Interviewer: The target is a DsrE family protein from a Chloroflexota bacterium.

Target sequence: MEEILTISTTWGTSDATKATIPFHLARGAKQAGTRVRIVLAGDATELIRSGTPQTVRGKGVPPLSEVLDFARDNDIRIHV

Starting minibinder sequence: DTEITLTLDVEEDEDYVYADISLLDGKTTHKFKARAPVDEKEPFTIKLVYRPGGDPNEPLKVLPINFIPIQ

The two are predicted to dock like this:
């Protein structure tokens, strides 16, 4: 049985870079061949609300909508 | 399936994003520090290397994470 990497986050929209990094990391781990899932808790639960990903653009990271689209297209489950 | 959990504590300045990474492998927390330039344009890989459970008899495990530049 393969291991699964769970990436948990509590970062909401108050800091766009911190909100995005867990998803950016999940994409990077998935692209390296690791099974990955994401758990959103606390303020991070805001990030999947309709319209919110499009408003979150951090520094040095992709827009949140891009990494969320990757997760959906690449079978990375997101749990709340 | 065995669950590995990552928790991130992130800071940034004008030039770099810094991450304190905690990896929990069921028994043991493994700590890592990383940084990357905020304007990095080339792909790069971070490798988290640890022994599962902190057991010296286990082979080293490598968790690679690939970062692809923003276009």
């Amino acid at each position: 049985m393969e291991e699964i990497l769970t990436i948990s986050t509590t970062w909401g929209t108050s800091d766009a870079t911190k909100a995005t990094i867990p998803f950016h990391l999940a994409r990077g781990a998935k692209q390296a061949g690791t099974r990955v899932r994401i758990v959103l808790a606390g303020d991070a639960t805001e990030l999947i609300r309709s319209g919110t990903p499009q408003t979150v653009r951090g520094k040095g990271v992709p827009p949140l909508s891009e990494v969320l689209d990757f997760a959906r297209d690449n079978d990375i489950r997101i749990h709340v | 399936d065995t669950e590995i959990t990552l928790t991130l504590d992130v800071e940034e300045d004008e030039d770099y994003v810094y991450a304190d990474i905690s990896l929990l492998d069921g028994k043991t927390t493994h700590k890592f520090k990383a940084r990357a330039p905020v304007d990095e344009k080339e792909p790069f890989t971070i490798k988290l290397v640890y022994r599962p459970g902190g057991d010296p008899n286990e082979p080293l495990k490598v968790l690679p994470i690939n970062f692809i530049p923003i276009q």

Designer: All structures and outcomes here are computed predictions about the binding interface, not measurements.

Interviewer: What does A36Y do in the binder's third strand?

Designer: It gives a predicted gain and becomes the running best. Ala36 has no steady contact with the target, whereas Tyr36 rests against target Gly60 and hydrogen-bonds to its backbone. Glycine leaves the main chain exposed, which probably suits a long side chain with a polar tip. Binder Val17 and Val38 also meet Gly60, although the first strand loses some contacts.

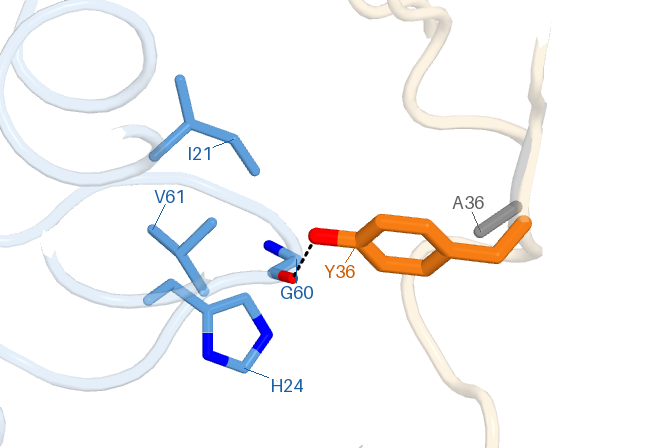
A36Y is shown near target Ile21, His24, Gly60 and Val61, with the old side chain gray, the new one orange and target residues blue. Throughout, dashed lines are the polar contacts of just the one model drawn; some don't hold up in repeat predictions, and the text doesn't count them.

Interviewer: With Tyr36 in place, what about I4Y in the first strand?

Designer: Predicted affinity is about the same, so Ile4 stays. Tyrosine adds a hydrogen bond to target Glu3 but gives up contact with target Leu5. Both side chains allow the backbone hydrogen bonds to target Ile4 and Thr6, and that strand pairing may be what matters most here.

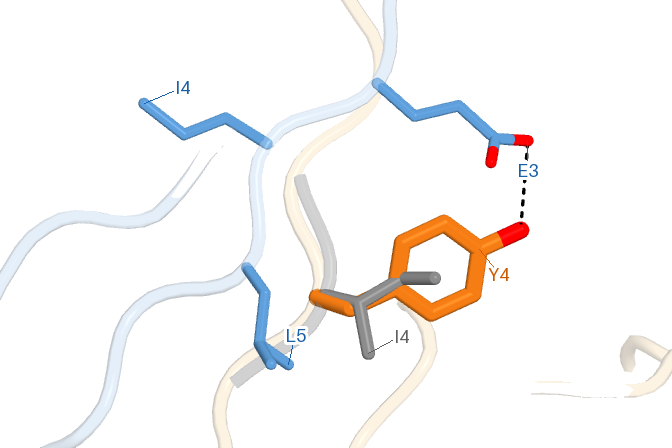
I4Y appears beside target Glu3, Ile4 and Leu5.

Interviewer: And T2Y, earlier in that strand?

Designer: The predicted effect is neutral, and the mutation is not kept. Thr2 lies against target Glu3 and pairs with the backbone of target Ile4. Tyr2 does both, while also touching target Met1 and bonding to the backbone of target Glu2. Extra contacts at a potentially mobile chain end may be worth little.

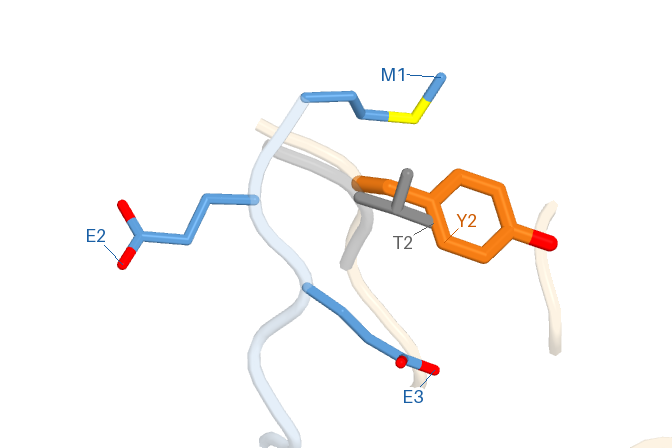
T2Y is drawn with target Met1, Glu2 and Glu3.

Interviewer: How does I65L fare in the fifth strand?

Designer: This candidate is a poorer predicted binder than the running best. Isoleucine and leucine both sit against Leu25, Gly28 and Ala29 on a target helix, so the contacts do not explain the loss. Moving the side chain's branch point may spoil the detailed fit.

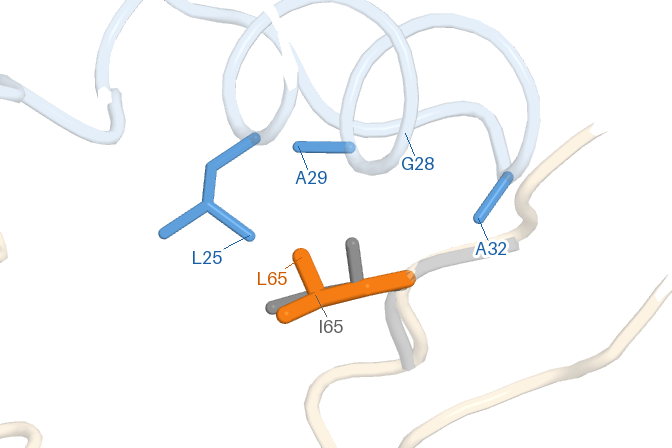
I65L faces target Leu25, Gly28, Ala29 and Ala32.

Interviewer: What happens with D9G, back in the first strand?

Designer: There is a large predicted loss. Asp9 only grazes target Lys18, and glycine makes no stable contact. Elsewhere, binder Val17 and Ile70 lose touch with target Gly60, and Tyr36 loses its hydrogen bond there. Glycine is flexible and a poor strand former, so it may loosen the structure that positions those residues.

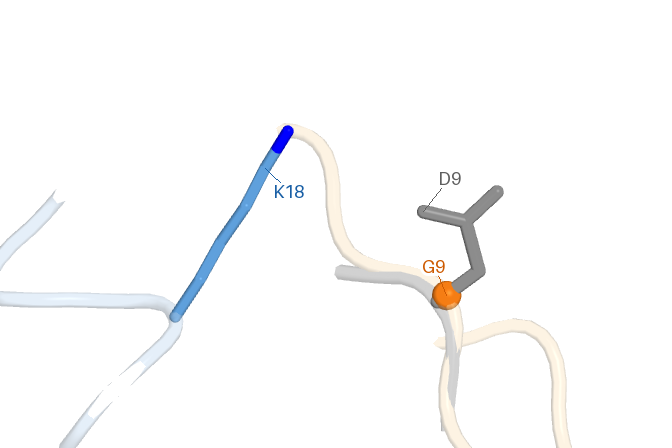
D9G is shown next to target Lys18.

Interviewer: What about D1N, at the binder's amino terminus?

Designer: Expected affinity hardly moves, and Asp1 remains. Its salt bridge with target Arg35 disappears when it becomes neutral asparagine, which only brushes target Met1 and Glu2. That suggests this terminal charge pair contributes little, perhaps because water competes for it.

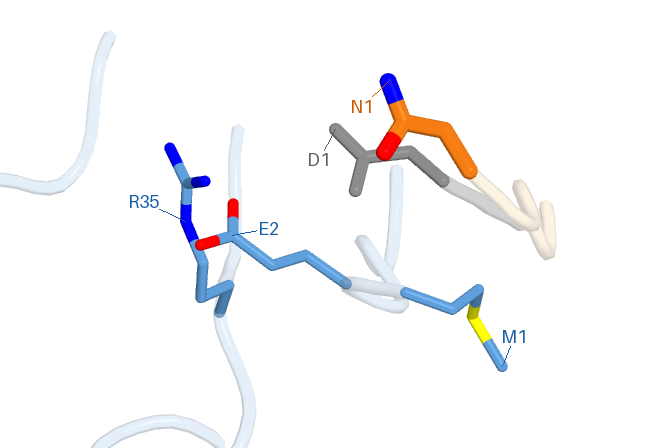
D1N appears with target Met1, Glu2 and Arg35.

Interviewer: And N66P in the fifth strand?

Designer: It is expected to reduce affinity sharply. Asn66 touches target Ala32 and forms a main-chain hydrogen bond with target Gly28. The proline candidate cannot be placed reliably on the target, so its contacts are unknown. Proline lacks an amide hydrogen and restricts the backbone, either of which could disrupt this attachment to the helix.

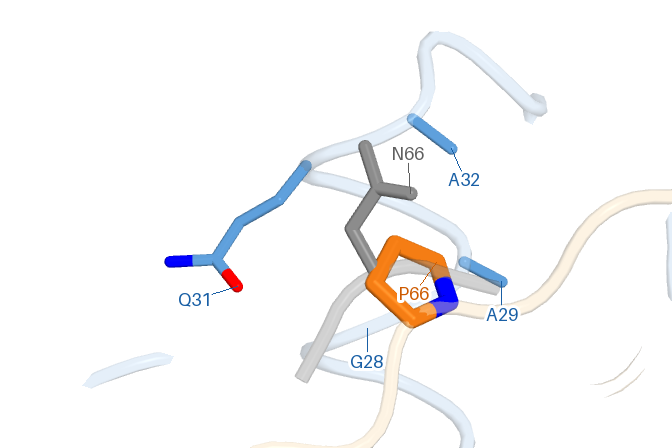
N66P is drawn near target Gly28, Ala29, Gln31 and Ala32.

Interviewer: What does L63V do in the same strand?

Designer: The predicted effect is negative. Leu63 nestles against target Leu5 and Thr34, while valine only just reaches that leucine. Valine is still hydrophobic but is a carbon shorter, so the likely problem is reach.

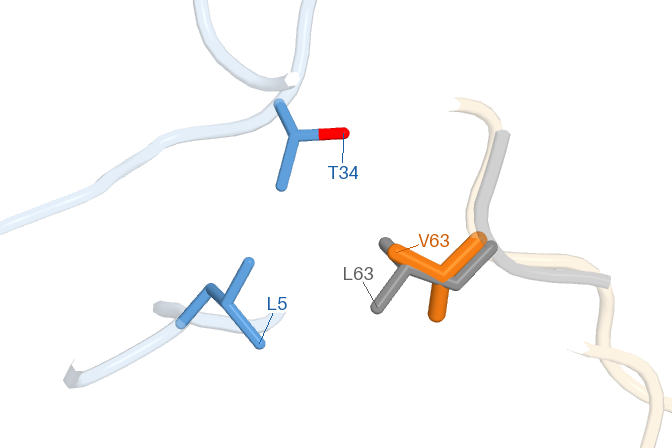
L63V sits opposite target Leu5 and Thr34.

Interviewer: Returning to position 36, how does Y36W compare?

Designer: It brings a predicted loss, so Tyr36 stays. Tryptophan also hydrogen-bonds to the backbone of target Gly60, but its ring leans on target Ile21 instead of the glycine. The bulkier ring may fit this loop less snugly, even with a hydrogen bond preserved.

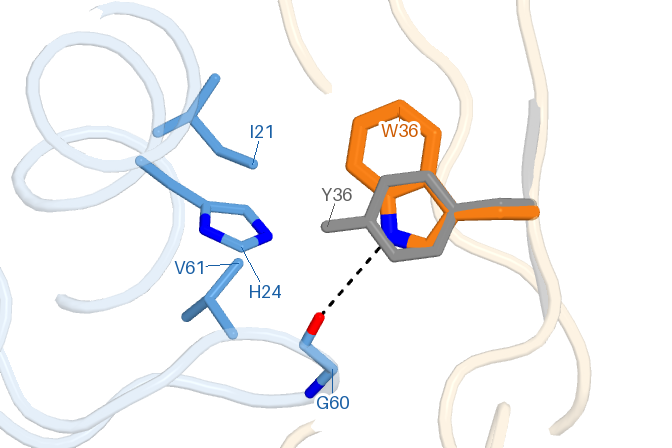
Y36W is shown among target Ile21, His24, Gly60 and Val61.

Interviewer: What about a small polar residue at position 63, with L63S?

Designer: That makes a far poorer predicted binder. No trustworthy arrangement of the complex emerges, so serine's contacts cannot be described. It would offer little to replace leucine's contacts with target Leu5 and Thr34. Together with valine, it suggests that this position needs both length and nonpolar surface.

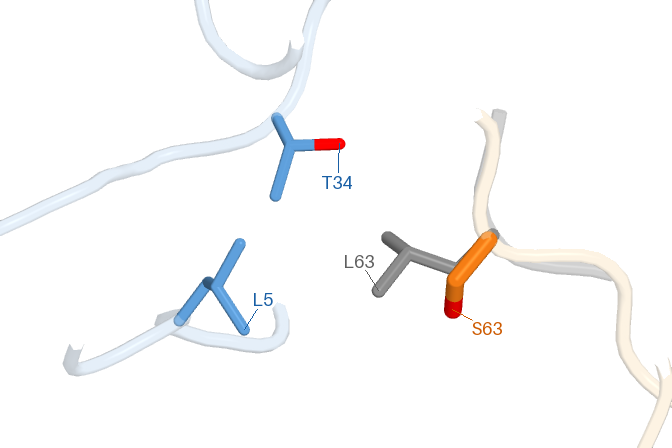
L63S is laid onto the earlier design's pose beside target Leu5 and Thr34.

Interviewer: How does E3T fare in the first strand?

Designer: Predicted binding is essentially unchanged, and the running best stands. Binder Glu3 touches target Ile4, hydrogen-bonds to target Thr6 and forms a salt bridge with target Arg37. Threonine merely skims those residues. Its preference for strands might compensate, but the contacts alone do not account for the tie.

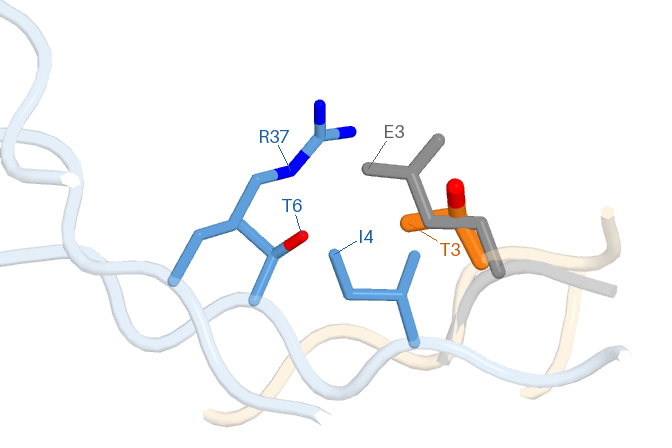
E3T appears alongside target Ile4, Thr6 and Arg37.

Interviewer: And T5L, two residues along?

Designer: This mutation is expected to enhance affinity, and it joins Tyr36 in the running best. Binder Thr5 scarcely meets target Thr6, whereas leucine settles against it. The longer nonpolar side chain probably covers the paired strands better. Nearby, binder Glu3 and Leu6 regain packing with target Thr6 and Leu25 respectively, though the fifth strand loses contact with target Thr34 and Ala29.

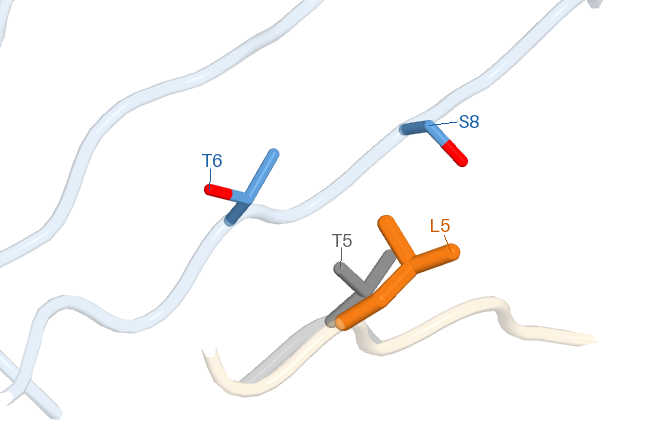
T5L is drawn with target Thr6 and Ser8.

Interviewer: On that background, what does I4L do?

Designer: It makes no appreciable predicted difference, so Ile4 is retained. Leucine keeps the contacts with target Glu3 and Leu5 and the backbone bonds to target Ile4 and Thr6. As with tyrosine, the position seems to accept another bulky side chain while the strands stay paired.

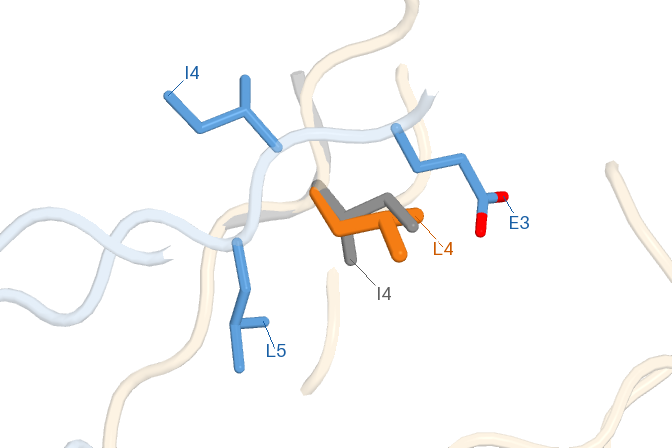
I4L lies beside target Glu3, Ile4 and Leu5.

Interviewer: What about I65V, facing the target helix?

Designer: The predicted effect is strongly negative. In the running best, Ile65 touches target Leu25 and Gly28. Valine touches both plus Ala29, so the local contacts offer no explanation. Farther away, binder Val17 and Val38 lose target Gly60. Since leucine also falls short, isoleucine's particular combination of length and branching may be needed.

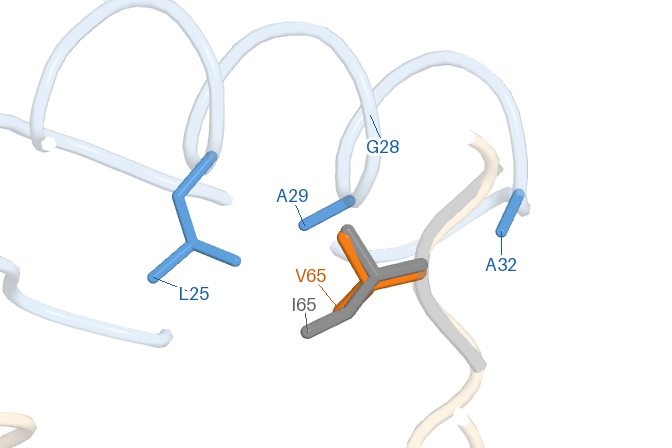
I65V is shown against target Leu25, Gly28, Ala29 and Ala32.

Interviewer: And its neighbor, with P64Y?

Designer: A large predicted loss follows. Pro64 rests on target Ala32, while tyrosine makes only glancing contact with target Gly28, Ala29, Ala32 and Thr34. Binder Val17 and Val38 again lose target Gly60. Proline's compact, rigid ring may hold a local shape that a big aromatic residue cannot reproduce.

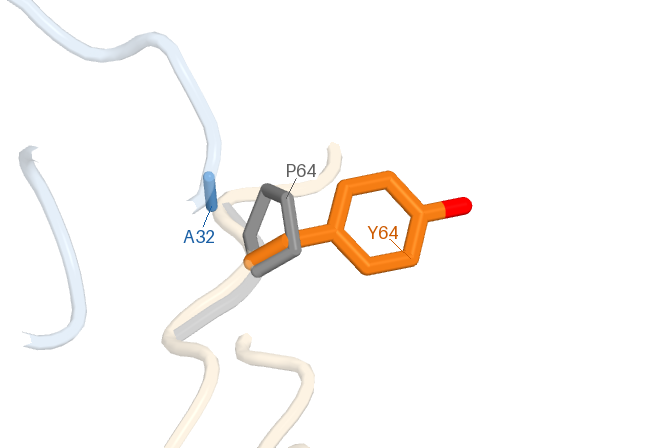
P64Y is drawn next to target Ala32.

Interviewer: What happens with I70A, in the binder's carboxy-terminal tail?

Designer: It yields a large predicted gain and is carried forward. Ile70 lies against target Val61 and Pro62. Alanine gives up Pro62, keeps Val61 and meets target Gly60, forming a backbone-to-backbone hydrogen bond with it. The smaller side chain plausibly lets the main chains approach each other. Binder Asp9 also gains a salt bridge to target Lys18, and binder Val10 gains packing and a backbone hydrogen bond there. Some contacts go, including Tyr36's hydrogen bond to Gly60, so the benefit may reflect a wider resettling.

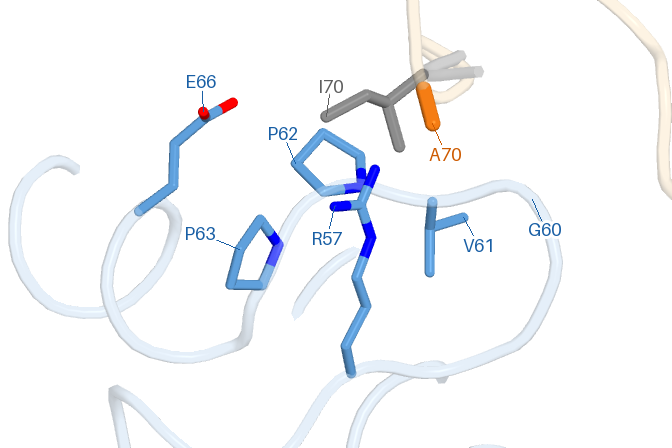
I70A appears near target Arg57, Gly60, Val61 and Pro62.

Interviewer: Which candidate is best overall?

Designer: The one carrying A36Y+T5L+I70A. It is a far better predicted binder than the starting design, and its interface is modelled with confidence.

Final sequence: DTEILLTLDVEEDEDYVYADISLLDGKTTHKFKARYPVDEKEPFTIKLVYRPGGDPNEPLKVLPINFIPAQ

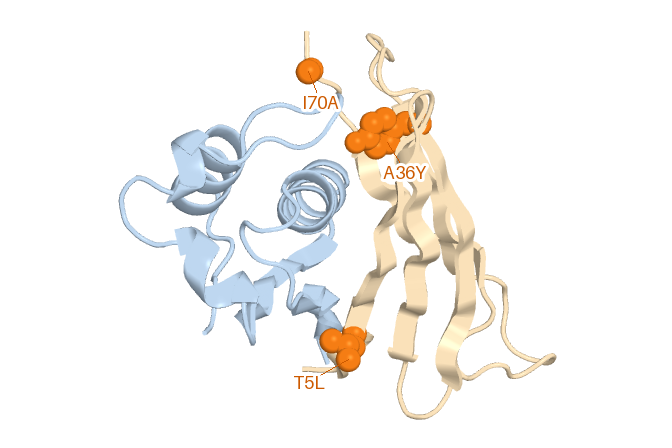
The whole final complex is shown with the target pale blue, the binder pale orange and the side chains that differ from the start as orange spheres.

Interviewer: What does this target want from a binder?

Designer: The predictions favor a binder that engages three regions. Along the target's strand, binder positions 2, 4 and 6 pair through their backbones with target Glu2, Ile4, Thr6 and Ser8. The mutations tried at positions 1 to 4 change little, while leucine is preferred to threonine at 5.

On the target's helical surface, the predictions favor closely fitted nonpolar side chains: binder Pro64 on target Ala32 and binder Ile65 on target Leu25, Gly28 and Ala29, with Leu63 reaching target Leu5 alongside. Position 66 needs a backbone able to bond with target Gly28, and the binder's acidic Asp9 and Glu11 complement target Lys18.

At the target loop around Gly60, they favor tyrosine at binder position 36 for reach and hydrogen bonding, and a small alanine at 70 for close backbone approach.

They argue against glycine at 9, proline at 66, tryptophan in place of Tyr36, shorter or polar residues at 63, tyrosine at 64, and even the conservative swaps of Ile65 to leucine or valine.